User: The target is a YgjP-like metallopeptidase domain-containing protein from Actinomycetes, possibly just one domain of it. Where does this minibinder sit?

Target sequence: MRRMLDRLAAKEQRRRPSDEGLLERANELSARYLDNRARPVSVRWVENQHHRWGSCTPDHGTIRISTRLRGMPAWVVDYVIMHELVHLLVPSHGPRFWALVENYPRAERARGFLEGFSMASNGAAEDSGAPEEW

Starting binder: MLEELADKLLEIAKKKLKQYAEKGLVKKYTPESLVDVIFPNGLSGIDEIIDKLLSKFYGIEEDEDARDEATNLFVEKFLKEIEKLQQ

The two are predicted to dock like this:
């Protein structure tokens, strides 16, 4: 079976029905917590992120969010989106980066949730997949 | 090609890891945090390096799936190298 082609087709279908407006939610979070300064081109669910919950490609303005988050509380998903939005404004994980992420009131709680989830899911490996420096 | 690219980055990362090990610094960090110490911006920084390598050596542009796969391969290998040094 040609897994790469099947994977691309499945990702297209999953992207359409699963997105209740990830981009809209990202824009709401940017407006509320980042003075509307972060304006991504797209935000998509992806299945091929095993060591992180999301990613940002600032040059293209694209954000990818792991489908592993779908079963989690919305405030955890919002935290991941916030984290990736800040990458559009600050390229490194210095104090300014974290100060912006912490504009989201539940940032610390969401980070702890994700670390706990990664430890339970990985079992023996104890890889959080979400070091604080995403 | 993606495995080979991940291996090339791994050799560079292992040299940096060895420097930390010689200073007794490896056990001061969790494996995940050591990735962030060695690579500024952590996985985002690794993504940028991999995107440039994909473009330069394979002519692959704007293929975030290939980037994610290569990043997965590199991180899995690098974490294993860190674990070897931490015992």
């Amino acid at each position: 079976m040609r897994r790469m082609l099947d994977r691309l087709a499945a990702k297209e279908q999953r992207r359409r029905p699963s997105d209740e407006g990830l981009l809209e939610r990202a824009n709401e979070l940017s407006a509320r917590y980042l003075d509307n300064r972060a304006r991504p081109v797209s935000v998509r669910w992806v299945e091929n992120q095993h060591h992180r919950w999301g990613s940002c490609t600032p040059d293209h303005g694209t954000i990818r969010i792991s489908t592993r988050l779908r079963g989690m509380p919305a405030w955890v998903v919002d935290y991941v989106i916030m984290h990736e939005l800040v990458h559009l404004l600050v390229p490194s994980h210095g104090p300014r980066f974290w100060a912006l992420v912490e504009n989201y009131p539940r940032a610390e709680r969401a980070r702890g949730f994700l670390e706990g989830f990664s430890m339970a899911s990985n079992g023996a490996a104890e890889d959080s997949g979400a070091p604080e420096e995403w | 090609m993606l495995e080979e690219l991940a291996d090339k980055l791994l050799e560079i990362a292992k040299k940096k890891l060895k420097q930390y090990a010689e200073k007794g610094l490896v056990k001061k960090y969790t494996p995940e945090s050591l990735v962030d110490v060695i690579f500024p911006n952590g996985l985002s920084g690794i993504d940028e390096i991999i995107d440039k390598l994909l473009s330069k050596f394979y002519g692959i542009e704007e293929d975030e799936d290939a980037r994610d796969e290569a990043t997965n391969l590199f991180v899995e290998k690098f974490l294993k190298e860190i674990e070897k040094l931490q015992q």

Reply: It lies against target strands and loops running roughly from R44 to R64, and near the target's C-terminal tail. Every structure and outcome here is a computational prediction, not an assay result.

User: What does the binder mutation G42E do?

Reply: It is predicted to improve binding, and this variant becomes the current lead. The loop glycine has no steady contact, whereas glutamate reaches target H93. The pose also shifts, parting binder R67 from the like-charged target R64 and binder E76 from target H51, so the new contact may not be the cause.

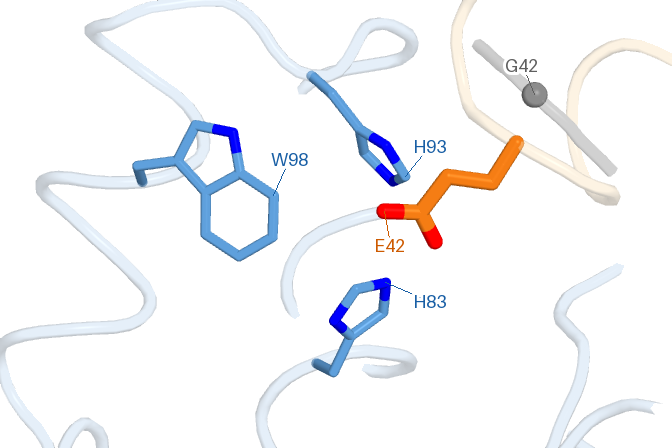
G42E near target H83, H93 and W98, with the old side chain gray, the new one orange and target residues blue. In every panel, a dashed line is a polar contact in that particular model; the text goes by what most predictions agree on, which may be fewer bonds.

User: What about E64D, in helix 4?

Reply: It scores far below the current lead. Binder E64 hydrogen-bonds to target T57 and T62 and forms a salt bridge with target R64. With aspartate, the model finds no reliable pose. The charge is the same, so being one carbon shorter probably leaves the carboxylate unable to reach those partners together.

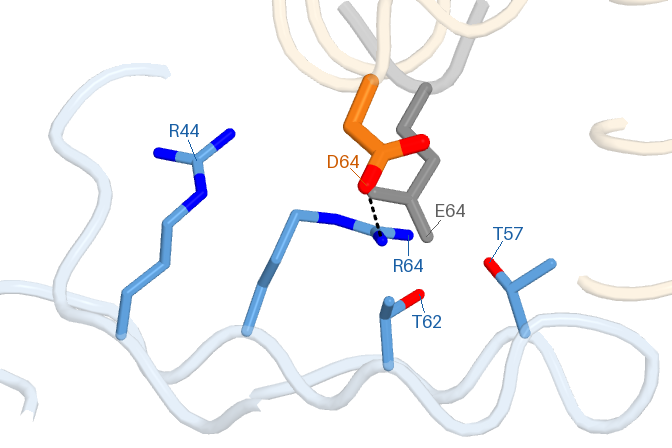
E64D with target R44, T57, T62 and R64.

User: And K23D/E42G/L43G/D47G?

Reply: This variant is much less likely to bind, by the model, and cannot be placed with confidence. Binder K23 has no steady contact to lose, but the other mutations remove E42's contact with target H93, L43's packing against target H51 and R52, and D47's salt bridge to R52. Glycines may also loosen helix 3. No single mutation can be blamed.

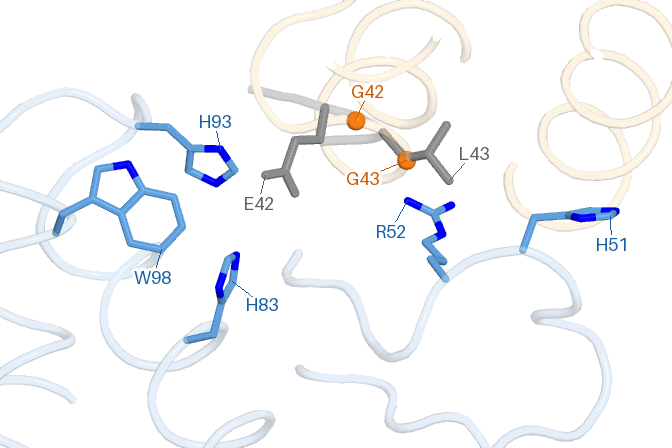
L43G and E42G, with the variant laid onto the earlier pose, near target H51, R52, H83, H93 and W98.

User: How does K27Q fare?

Reply: Predicted binding is essentially unchanged, so the current lead stays. Neither lysine nor glutamine at this loop position makes lasting contact with the target.

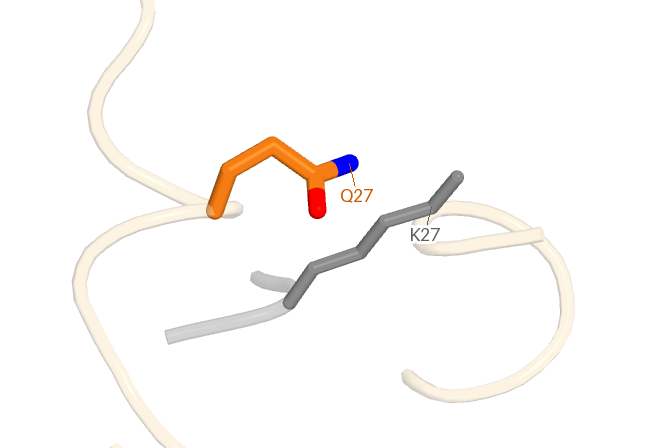
K27Q, with no target residue close enough to draw.

User: What happens with E62Y, also in a loop?

Reply: The variant scores above the current lead and replaces it. Glutamate rests against target H60 alone. Tyrosine keeps that contact, adds packing against target T57 and hydrogen-bonds to target T62. A broad ring with a polar tip seems well suited to this patch of histidine and threonines.

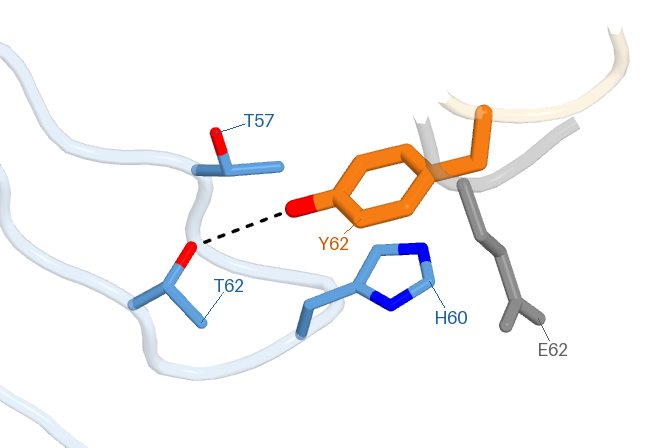
E62Y with target T57, H60 and T62.

User: What does D65A do in helix 4?

Reply: It is predicted to impair binding severely. Binder D65 forms a salt bridge with target R64, which alanine's methyl group cannot make, and no dependable pose remains. That suggests the charge pair helps anchor the helix.

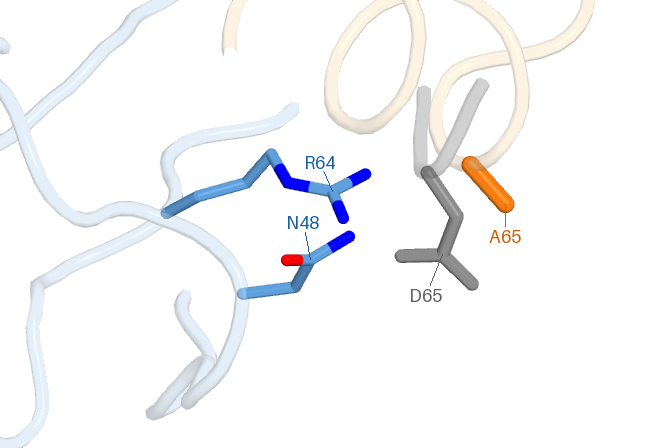
D65A with target N48 and R64.

User: How about E32M/E42G/L43F/S44H?

Reply: Together they make binding more likely, by the model, and all are carried into the current lead. In helix 2, M32 grazes target H51, where glutamate has no steady contact. Restoring G42 gives up the glutamate's contact, which by now is with target W134. In helix 3, F43 lies against target H51 and R52 as leucine does, and H44 brushes target C56 in place of serine's faint contacts with R52 and H87. The pose shifts too, so this variant alone cannot assign credit.

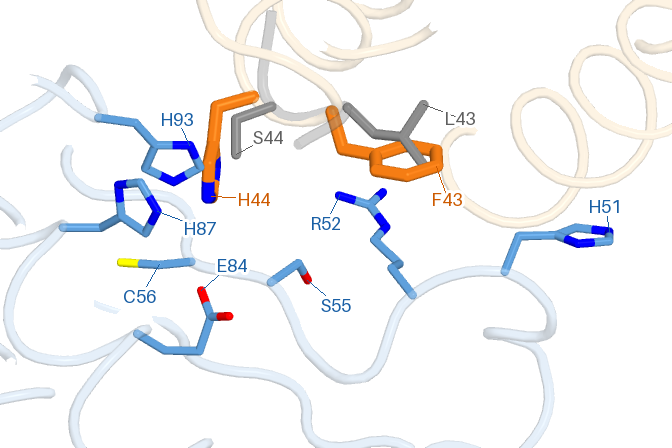
L43F and S44H with target H51, R52, S55, C56, E84, H87 and H93.

User: What if F43L alone puts the leucine back?

Reply: That scores below the current lead, so phenylalanine stays. Both side chains meet target H51 and R52, and the flat ring plausibly fits histidine and arginine better. With leucine, binder E76 regains target H51, but binder R67 also comes near the like-charged target R64.

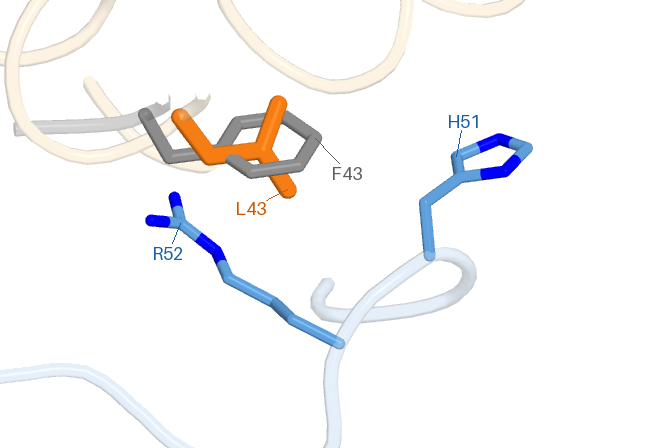
F43L with target H51 and R52, the old binder laid onto the new pose.

User: And D68F, in helix 4?

Reply: Predicted binding falls sharply, with no trustworthy pose. Binder D68 sits against target N48 and Q49, hydrogen-bonds to Q49, and forms salt bridges with both R52 and R64. A bulky, uncharged ring can replace none of those polar bonds and may crowd the spot.

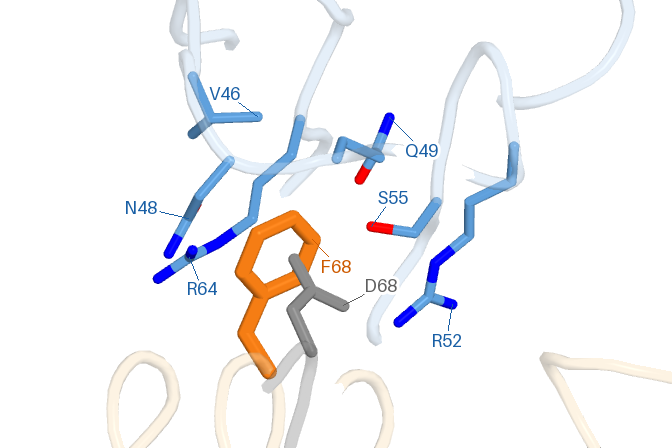
D68F with target V46, N48, Q49, R52, S55 and R64.

User: What about its neighbour, with R67Y?

Reply: This variant is far less likely to bind, by the model. Arginine hydrogen-bonds to target T57, while tyrosine leans on target R64 instead. Binder D47 gains a salt bridge to R64, but binder D65 loses its own, Y62 leaves target T57, and N72 loses a hydrogen bond to the backbone of target H50. The ring appears to unsettle the surrounding network.

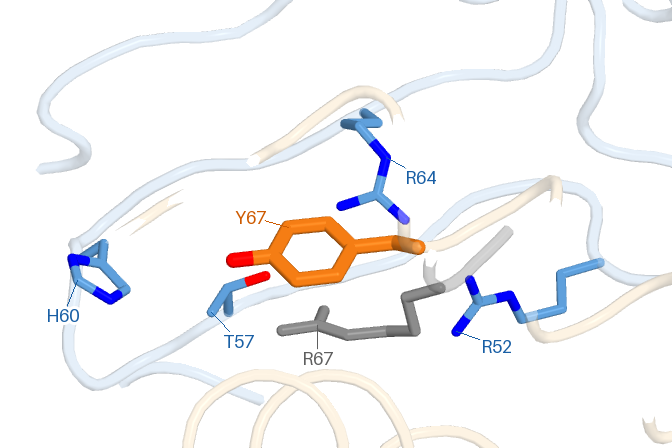
R67Y with target R52, T57, H60 and R64.

User: What comes of D47K, in helix 3?

Reply: It ranks far below the current lead. Aspartate pairs with target R52, and lysine puts a positive charge in its place. The model no longer settles on a pose, consistent with attraction turning into repulsion.

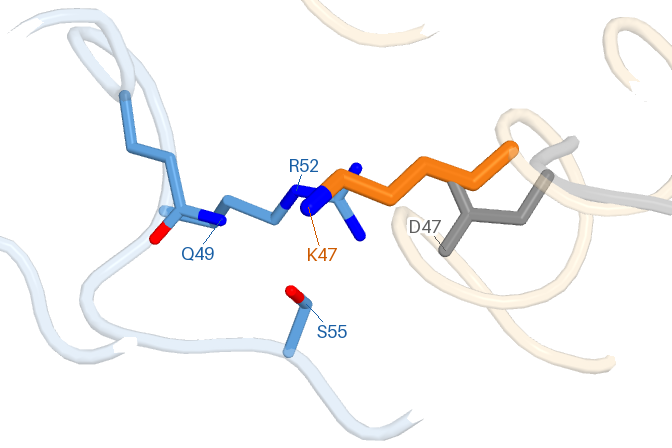
D47K, with the variant laid onto the earlier pose, near target Q49, R52 and S55.

User: How does D65Q compare?

Reply: It is predicted to impair binding. Glutamine gives up the salt bridge to target R64 and only skims target N48. Binder E64 picks up a salt bridge with target R44, while binder R67 draws close to R64. Polarity alone apparently cannot stand in for the negative charge.

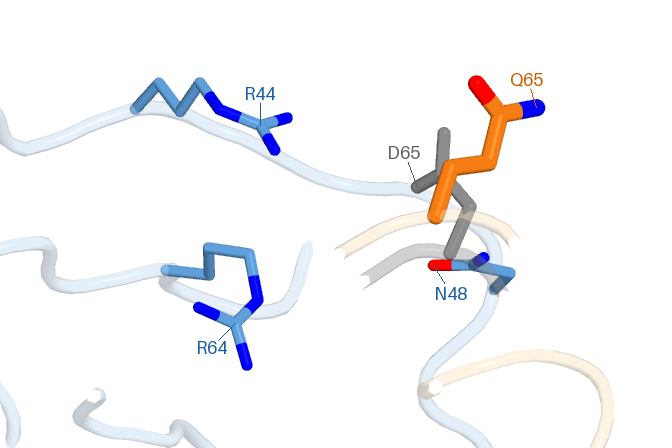
D65Q with target R44, N48 and R64.

User: And H44P, in helix 3?

Reply: It scores about level with the current lead, which keeps histidine. A faint contact with target C56 gives way to an equally faint one with target H87. Proline often disrupts helices, but may be tolerated because this position is near the start of one.

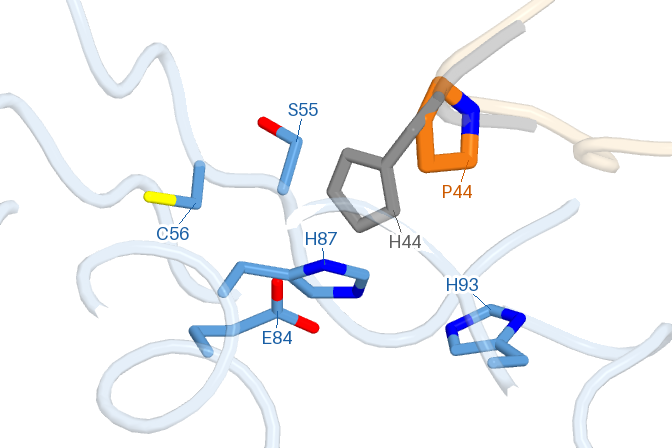
H44P with target S55, C56, E84, H87 and H93.

User: What does D65L do?

Reply: Binding becomes less likely, by the model. Leucine loses the salt bridge to target R64 and just brushes target N48. Binder M32 gains contact with target P131, and binder R67 again nears R64. Alanine, glutamine and leucine all fall short here, pointing to the missing charge as the common cause.

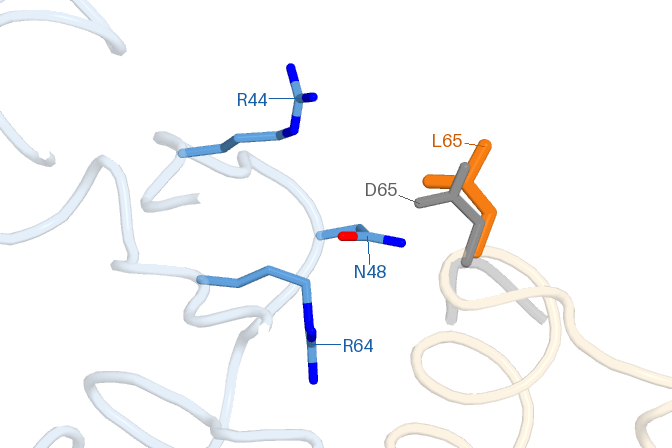
D65L with target R44, N48 and R64.

User: What about M32E/F43L/Y62E/E64D?

Reply: The combination is predicted to impair binding greatly, and yields no convincing pose. It replaces the methionine grazing target H51, the ring against H51 and R52, and the tyrosine on T57, H60 and T62. It also shortens binder E64, which bonds to target T57 and T62. E64D alone already abolishes the pose in an earlier lead, so it may suffice here.

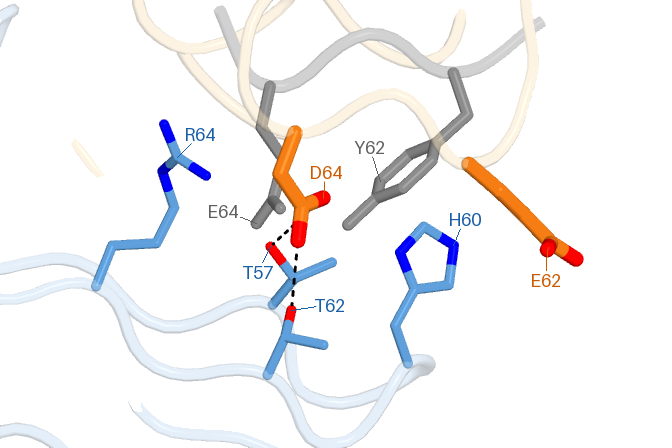
E64D and Y62E with target T57, H60, T62 and R64.

User: How does N72D fare, in helix 4?

Reply: It is predicted to improve binding and becomes the current lead. Asparagine touches target H50 and hydrogen-bonds to the backbone of N48 and H50. Aspartate keeps the H50 backbone bond, adds one to its side chain, and nestles against N48, Q49 and H50. A carboxylate is a strong hydrogen-bond acceptor, which probably suits this loop. Elsewhere, binder D68 packs against target R64 and E76 against target H51, although binder Y62 loses its bond to target T62 and R67 approaches R64.

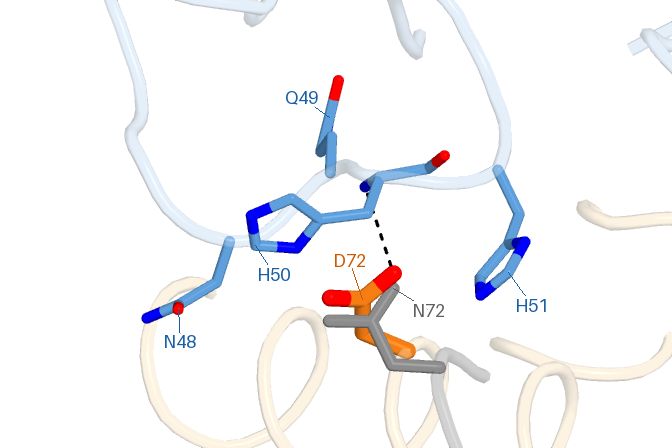
N72D with target N48, Q49, H50 and H51.

User: What does F43L do in this background?

Reply: The variant scores below the current lead. Phenylalanine now contacts target H51, R52 and W134, while leucine keeps only R52, and binder R67 moves near that same positive residue. The larger ring seems to span a surface that leucine cannot.

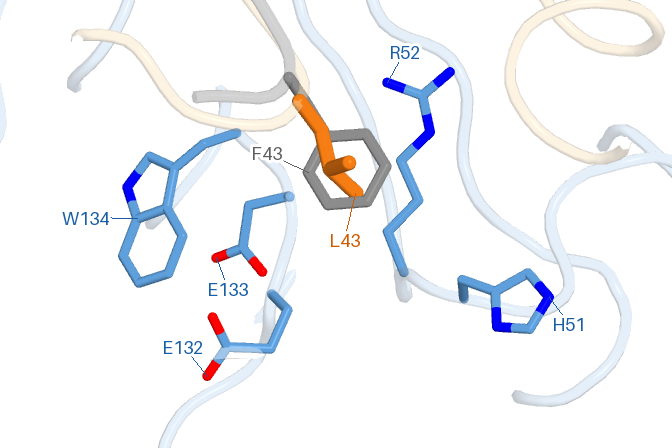
F43L with target H51, R52, E132, E133 and W134.

User: And F43Q?

Reply: The model predicts a large loss of binding. Glutamine hydrogen-bonds to the backbone of target H51 and to R52, and still lies along R52, but the packing against H51 and W134 is gone. New hydrogen bonds apparently do not repay the loss of a nonpolar, aromatic surface.

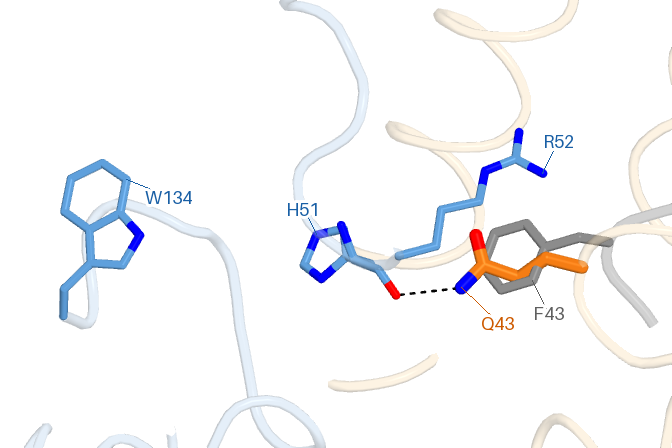
F43Q with target H51, R52 and W134.

User: Which design is best overall?

Reply: The lead that takes up N72D. It scores far above the start, has a confidently predicted interface, and carries E32M/L43F/S44H/E62Y/N72D.

Final binder: MLEELADKLLEIAKKKLKQYAEKGLVKKYTPMSLVDVIFPNGFHGIDEIIDKLLSKFYGIEYDEDARDEATDLFVEKFLKEIEKLQQ

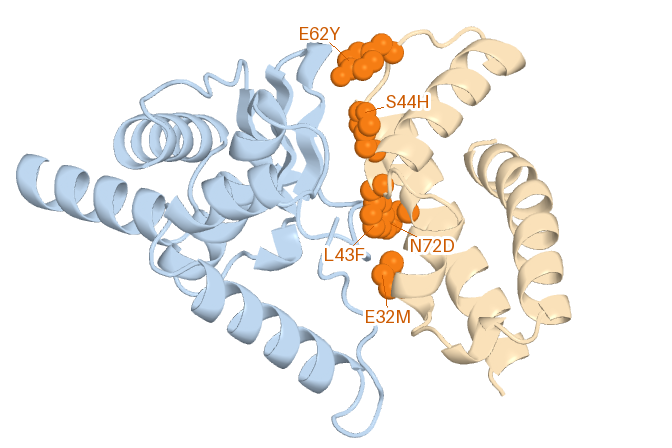
The final complex, with the target pale blue, the binder pale orange and side chains that differ from the start as orange spheres.

User: So what does this target want from a binder?

Reply: The predictions favor well-placed acids facing the target's arginines. Binder D47 pairs with target R52, D65 with R44 and R64, and D68 with R52 and R64. Binder position 64 needs glutamate's reach to target T57, T62 and R64, while position 72 prefers aspartate against the target's N48 to H50 loop. Binder R67, which bonds to target T57, does much better than tyrosine despite the positive charge nearby.

Around this polar core, the model favors aromatic rings: binder F43 against target H51, R52 and W134, and binder Y62 against target T57 and H60. Binder V75, E76 and L79 also cover target H51, and binder M32 meets target P131, though none is tested alone. Binder positions 27 and 44 tolerate the changes tried.

The predictions argue against shortening binder E64, neutralizing D65, reversing the charge of D47, putting a ring at 67 or 68, and trading F43 for a smaller or polar side chain.